# Fitting a nanobody to a UspA domain

The target is a UspA (universal stress protein A) domain protein from Actinomycetaceae, and the binder is a 123-residue nanobody.

Target sequence: MSVVVPIVQGNRCSQIINRGIAFAESHDVPVVVLLSTSLDTTTQDDIDDEIDHLTDLLDEKDVAFRIVTRLDNADLATKIRETAIESEASIIIISLAPKPHHGSYQLGHQVQKLLVDAPCEVLVMRDTANNS

Starting nanobody: QVQLQESGGGLVQAGGSLRLSCAASGQTFSDYAMGWFRQAPGKEREFVALILSDDDGTYYADSVQGRFTISRDNAETTVYLQMNSLKPEDTAVYYCAAYEYRGNYGLNLNGYWGQGTQVTVSS

The predicted pose of the binder on its target:
């Protein structure tokens, strides 16, 4: 059993990771961090740097963890579903991060897919964008 | 557990308006985020709108943004979907869903679902 924490390469909201760590600690399960990125916009060095950063963060918390990288062209909801099935996830933790568009926010297409049909429990956090 | 009953569906002309209601009973209404979904014949169920309980955050599918408004009345334990500028492609069975909060930080997406109410938009 595990908790899956999907992130997209680049600027990451630590709130999702911290919630995953808290769940993992309270339920004695590993954290599985899914790193999803595009080979069109990133290099292997950038990927390695992100893995090192995540490893340092997770090592500091003394939890069992694994980092799964997905560089392929599958959409994020597919990557999340496949990772959750492979890791026998108890829960997936995602964010309703604000997405500026014409001065309003919309629920991301991948979150919409999970709202309809999730592979397991999905904990959807509300990301307060001013929490920098 | 929560029980959900949708109402307010019907036949309406294109360009018209309709207001759906979803009455919730059972557990405390403030413990739930509420959503509307729809399913047209031969299509998969799709997201329409979501409203959070703690500061009335609202989210919409692209196809309804600016035309539909989700709202809630905690005293009546009811969530609403105001549908304006209706189009024939809005024809579907509309479902209400409730998603329970897990403490202060998230929603459990194993939701409770109503039975649905039919909306038909004629040209």
């Amino acid at each position: 059993m595990s908790v899956v924490v999907p992130i997209v390469q680049g600027n990451r909201c630590s709130q999702i990771i911290n919630r995953g760590i808290a769940f993992a600690e309270s339920h004695d399960v590993p954290v599985v961090v899914l790193l999803s990125t595009s080979l069109d916009t990133t290099t292997q060095d950038d990927i390695d740097d992100e893995i090192d950063h995540l490893t340092d963060l997770l090592d500091e918390k003394d939890v069992a963890f694994r980092i799964v990288t997905r560089l392929d062209n599958a959409d994020l909801a597919t990557k999340i579903r496949e990772t959750a099935i492979e890791s026998e996830a108890s829960i997936i933790i995602i964010s309703l991060a604000p997405k500026p568009h014409h001065g309003s926010y919309q629920l991301g297409h991948q979150v919409q897919k999970l709202l309809v049909d999730a592979p397991c429990e999905v904990l959807v956090m509300r990301d307060t964008a001013n929490n920098s | 557990q929560v029980q959900l009953q949708e109402s307010g569906g019907g036949l309406v002309q294109a360009g018209g308006s309709l207001r759906l209601s979803c009455a919730a009973s059972g557990q405390t209404f403030s413990d739930y985020a509420m959503g509307w979904f729809r399913q047209a014949p031969g299509k998969e169920r799709e997201f329409v709108a979501l409203i959070l309980s703690d500061d009335d955050g609202t989210y919409y599918a692209d196809s309804v943004q600016g035309r539909f408004t989700i709202s809630r009345d905690n005293a009546e334990t009811t969530v609403y979907l105001q549908m304006n500028s209706l189009k024939p492609e809005d024809t579907a069975v509309y479902y209400c869903a409730a998603y329970e909060y897990r403490g202060n930080y998230g929603l459990n997406l194993n939701g409770y679902w109503g039975q649905g109410t039919q909306v038909t938009v004629s040209s």

The site spans helical residues of the target, including Leu114, Leu115 and Val116, a loop bearing Glu121, and a strand running from Val122 to Arg126. Numbering is sequential along each chain and follows no antibody scheme. Every structure here, like every gain, loss or tie, is a computational estimate rather than a measurement.

Each variant is compared with the parent sequence, meaning the best design so far.

## 1. R102L and G106I

What happens when two CDR3 positions become aliphatic? Predicted binding is reduced. In the parent, binder Arg102 forms a salt bridge with target Glu121, while Gly106 grazes target Leu123 and Val124. Leucine cannot keep that charge pair, and isoleucine restricts a flexible backbone. Either could matter, but the variant has no reliable pose to examine.

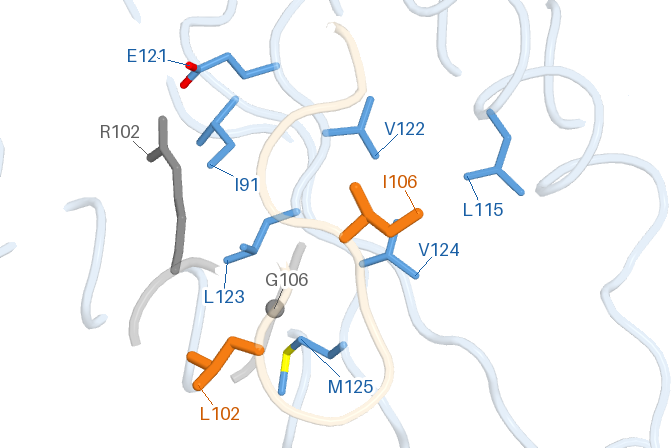
R102L and G106I overlaid on the parent's pose near target Glu121, Leu123 and Val124, with old side chains gray, new ones orange and target residues blue. Dashes in these pictures mark polar contacts in a single prediction; the description keeps to bonds found in a majority of the models.

## 2. Y99D

Can aspartate stand in for this CDR3 tyrosine? The edit reduces predicted binding. Binder Tyr99 rests against target Leu115 and hydrogen-bonds to its backbone. The new pose is uncertain, but a short, charged side chain probably does neither job well.

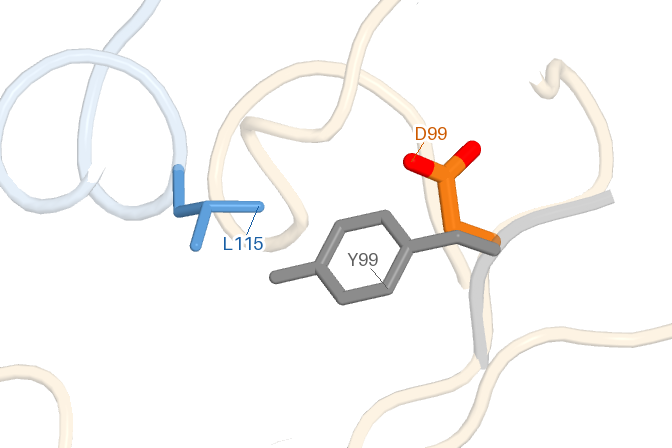
Y99D overlaid on the parent's pose beside target Leu115.

## 3. D55R

How does a charge reversal in CDR2 fare? Predicted binding is essentially unchanged, and the parent stays. Binder Asp55 has no steady target contact, which may explain the tolerance, although the variant's own placement is unresolved.

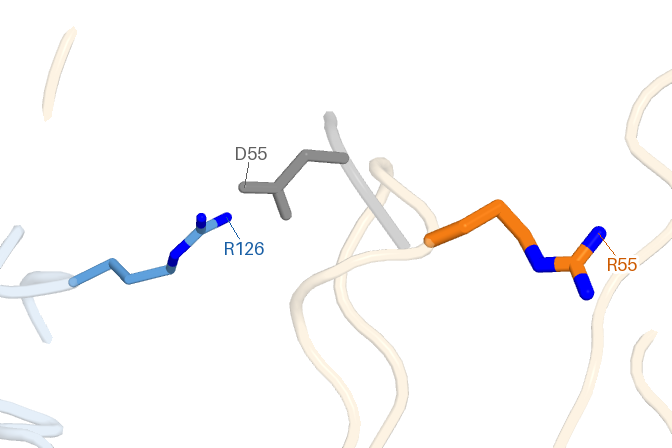
D55R overlaid on the parent's pose near target Arg126.

## 4. N104G and G106L

What if CDR3 loses one side chain and gains another? Predicted binding is improved, and this variant becomes the parent sequence. Binder Asn104 has no steady contact, whereas Gly104 brushes target Val124 and Arg126. Leu106 extends glycine's faint contacts with target Leu123 and Val124 to Val122.

Elsewhere, binder Tyr59 now meets target Tyr105, binder Tyr105 meets target Met125, and the Arg102–Glu121 salt bridge disappears. The loop may be resettling along the strand, but neither edit can be credited alone.

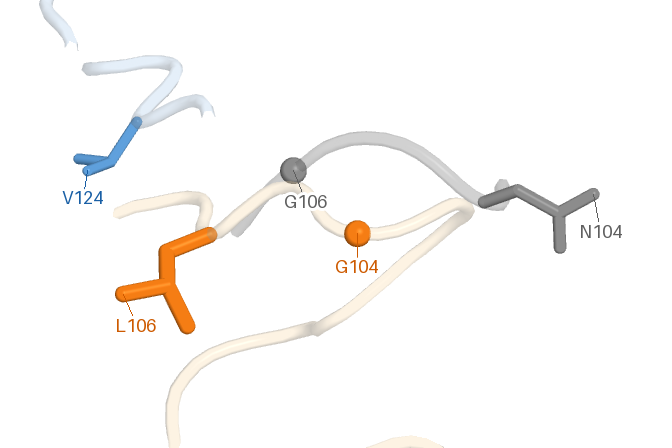
N104G and G106L near target Val124, with the old binder overlaid on the new pose.

## 5. Y99N and N108D

How do asparagine and aspartate suit these CDR3 positions? Predicted binding is greatly reduced, and no dependable pose emerges. The binder again gives up Tyr99's ring against target Leu115. Asn108, which lightly touches target Glu121 and Val122, becomes an acid that Glu121 might repel. The two effects cannot be separated.

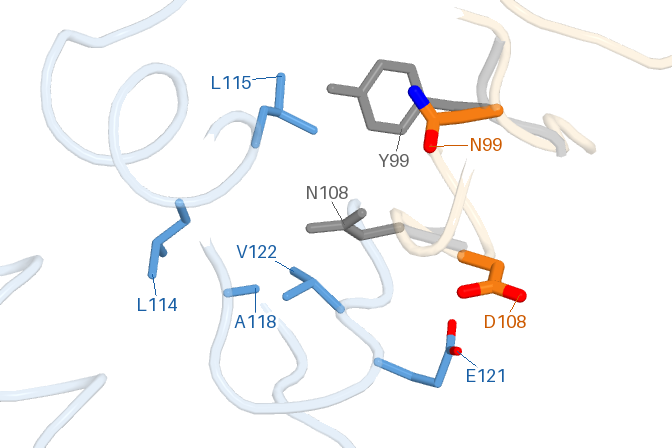
Y99N and N108D overlaid on the parent's pose near target Leu115, Glu121 and Val122.

## 6. L106G and N108G

What do two more glycines do to CDR3? They sharply reduce predicted binding. Binder Leu106 and Asn108 make only light contacts, between them spanning target Glu121 to Val124. Glycine offers less packing surface and makes a loop costlier to order, a plausible explanation that the uncertain pose cannot confirm.

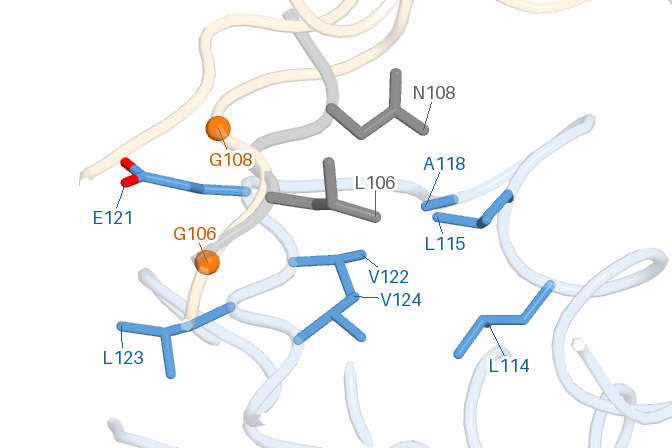
L106G and N108G near target Glu121 through Val124.

## 7. L106F and L107F

Can aromatic rings replace neighboring CDR3 leucines? Predicted binding is reduced. Both binder leucines skim the target between Glu121 and Val124, while the phenylalanine variant cannot be placed confidently. One or both rigid rings may fit poorly, though hydrophobic character is preserved.

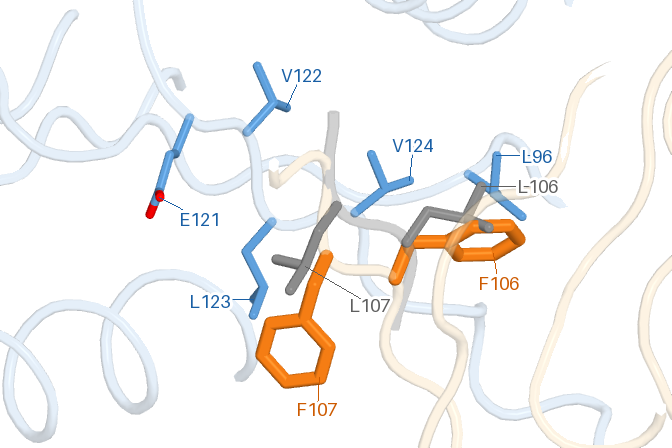
L106F and L107F beside target Val122, Leu123 and Val124.

## 8. Y105V and L107W

What follows from shrinking one CDR3 residue and enlarging another? Predicted binding stays about level, so neither edit is kept. Binder position 105 trades contact with target Met125 for Leu123. Trp107 packs against target Ile91 and Leu123, where leucine only skims the surface. A large ring can therefore fit at 107, at least alongside Val105.

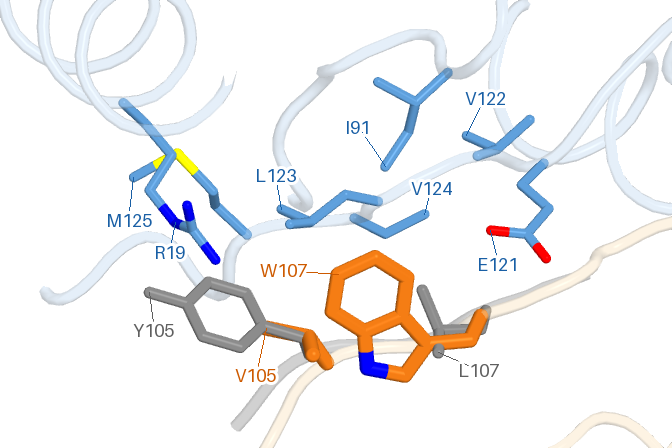
Y105V and L107W near target Ile91, Leu123 and Met125.

## 9. L52V

Does shortening a CDR2 leucine matter? Predicted binding is reduced. Binder Leu52 touches target Arg126 in the starting design but has no steady contact in this parent, and the valine variant lacks a trustworthy pose. The contacts do not explain the loss.

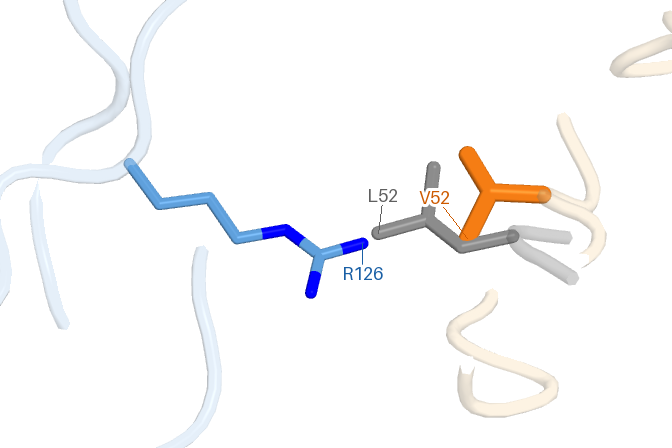
L52V near target Arg126.

## 10. Y105I and N108I

How do two isoleucines fare in CDR3? Predicted binding is greatly improved, making this the new parent sequence. Binder Ile105 packs on target Leu123 in place of tyrosine's Met125 contact. Where Asn108 only grazes the target, Ile108 nestles against Leu114, Leu115, Val122 and Val124 and makes a backbone-to-backbone hydrogen bond with Val122.

Binder Leu109 also gains contact with target Glu121, while Tyr59 loses target Leu96. Covering the hydrophobic patch between helix and strand is a likely source of the gain, though the two edits are not tested apart.

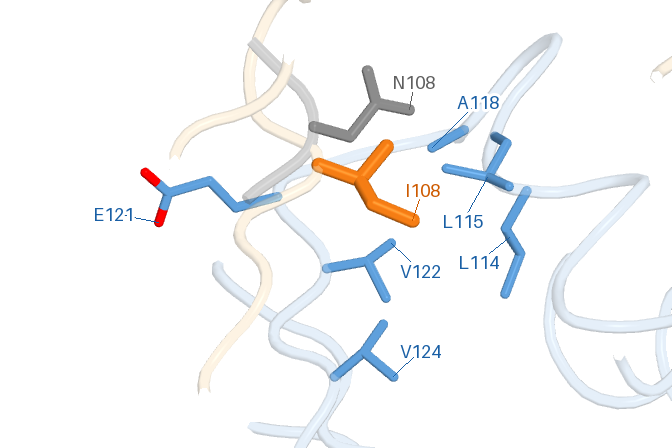
N108I among target Leu114, Leu115, Val122 and Val124.

## 11. Y101R and G104A

What do an arginine and an added methyl group do to CDR3? Together they reduce predicted binding. Binder Tyr101 lightly touches target Arg126, but Arg101 makes no steady contact, perhaps because like charges repel. Gly104's backbone hydrogen bond with Arg126 also goes, leaving Ala104 just brushing target Val124. Binder Tyr59 regains target Leu96, but the net loss may reflect a looser hold on Arg126.

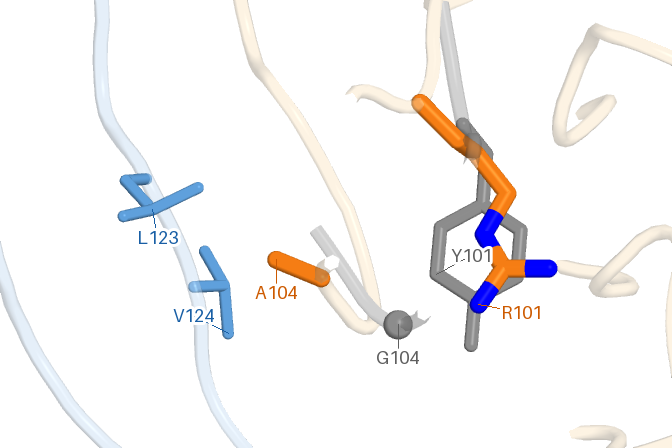
Y101R and G104A near target Leu123 and Val124, with the old binder overlaid on the new pose.

## 12. G111P

What does proline do late in CDR3? This edit improves predicted binding and is carried into the parent sequence. Neither glycine nor proline steadily touches the target, yet binder Asp56 gains a salt bridge with target Arg126, and binder Leu107 packs on target Glu121. Proline restricts backbone rotation, so it may act indirectly by steadying the loop.

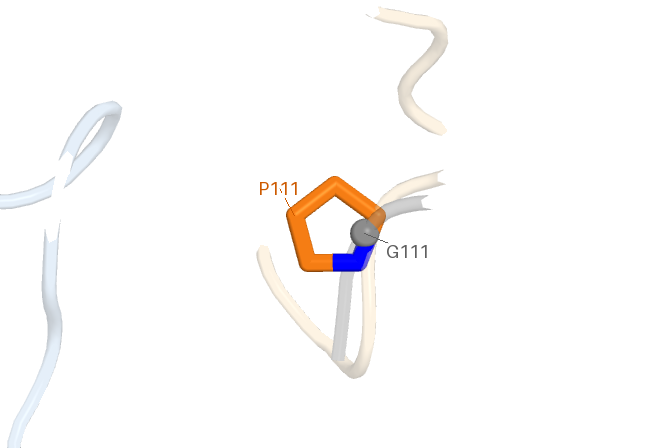
G111P, with no target residue close enough to be drawn.

## 13. G104D and L109G

What if CDR3 gains an acid and loses a leucine? Predicted binding is effectively unchanged, and the parent stands. Binder Asp104 replaces glycine's backbone bond to target Arg126 with packing and a salt bridge, so this position can accept a side chain. Gly109 exchanges leucine's packing on target Glu121 for a backbone hydrogen bond.

Binder Asn110 also bonds to Glu121, and Asp54 takes over Asp56's salt bridge with Arg126. Gains and losses appear to cancel.

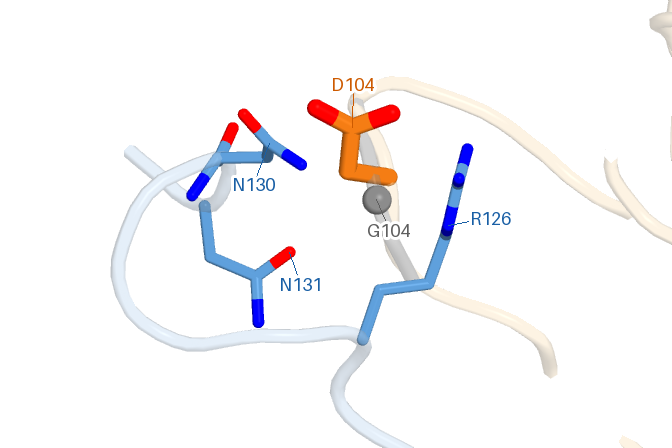
G104D near target Arg126, Asn130 and Asn131.

## 14. Y101E and L107V

How do glutamate and a smaller hydrophobe suit CDR3? They leave predicted binding much the same and are not retained. Binder Glu101 turns tyrosine's hydrogen bond with target Arg126 into a salt bridge, while Val107 keeps contact with target Glu121 and adds Leu123. Binder Asp54 also pairs with Arg126, but Gly104's backbone bond is lost, possibly offsetting the new charge pairs.

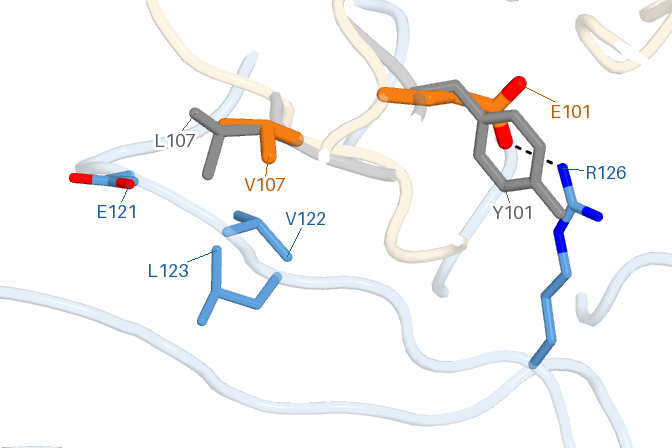
Y101E and L107V near target Glu121, Leu123 and Arg126.

## 15. I108L

Does side-chain branching matter at this CDR3 position? Predicted binding is about unchanged, so isoleucine stays. Binder Leu108 keeps the same hydrophobic partners and the Val122 backbone bond, adding a backbone hydrogen bond to target Glu121. Binder Leu109 reaches target Cys120, and Asp54 and Asp55 replace Asp56 as partners of target Arg126. The patch seems to accept either isomer.

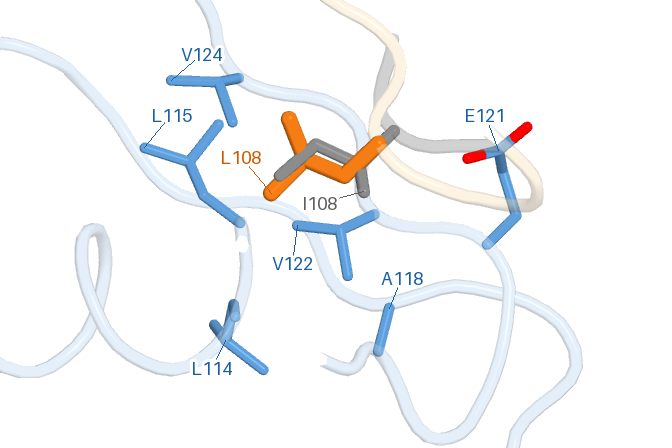
I108L among target Leu114, Leu115, Glu121, Val122 and Val124.

## The resulting design

The best design is variant 12, carrying N104G, Y105I, G106L, N108I and G111P. Its predicted binding is greatly improved over the start, and its interface is modelled confidently.

Final sequence: QVQLQESGGGLVQAGGSLRLSCAASGQTFSDYAMGWFRQAPGKEREFVALILSDDDGTYYADSVQGRFTISRDNAETTVYLQMNSLKPEDTAVYYCAAYEYRGGILLILNPYWGQGTQVTVSS

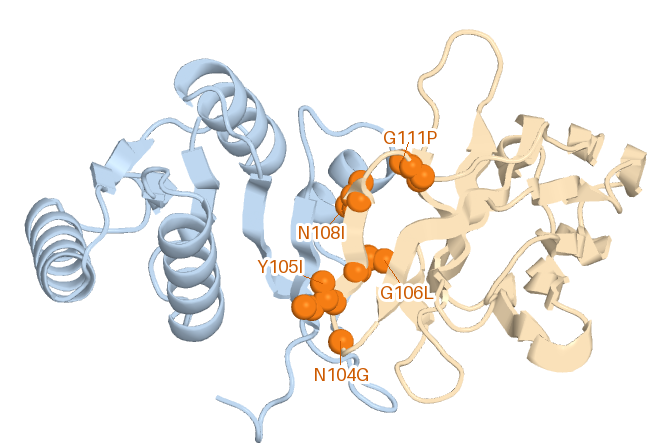
The final complex, with the target pale blue, the binder pale orange and side chains that differ from the start as orange spheres.

## What this target wants

The predictions favor a CDR3 lying along the target's strand, with backbone hydrogen bonds from binder positions 104, 106 and 108 to target Arg126, Val124 and Val122. They favor isoleucine or leucine at binder 108 to cover the patch around target Leu114 and Leu115. Aliphatic residues at binder 105 and 106 meet target Leu123 and Val124, while proline at 111 appears to help indirectly.

Binder Tyr99 is worth keeping against target Leu115, as is Leu52, which finally packs on target Leu96. Framework Phe37, Arg45 and Phe47 cover the helix and Tyr59 supports the edge of the site, though none of these four is varied.

Target Arg126 suits acidic or hydrogen-bonding partners, such as binder Asp56 and Tyr101, but extra salt bridges bring no clear predicted gain. The predictions argue against short polar residues at binder 99 and against three pairings: glycines at 106 and 108, phenylalanines at 106 and 107, and arginine at 101 with alanine at 104.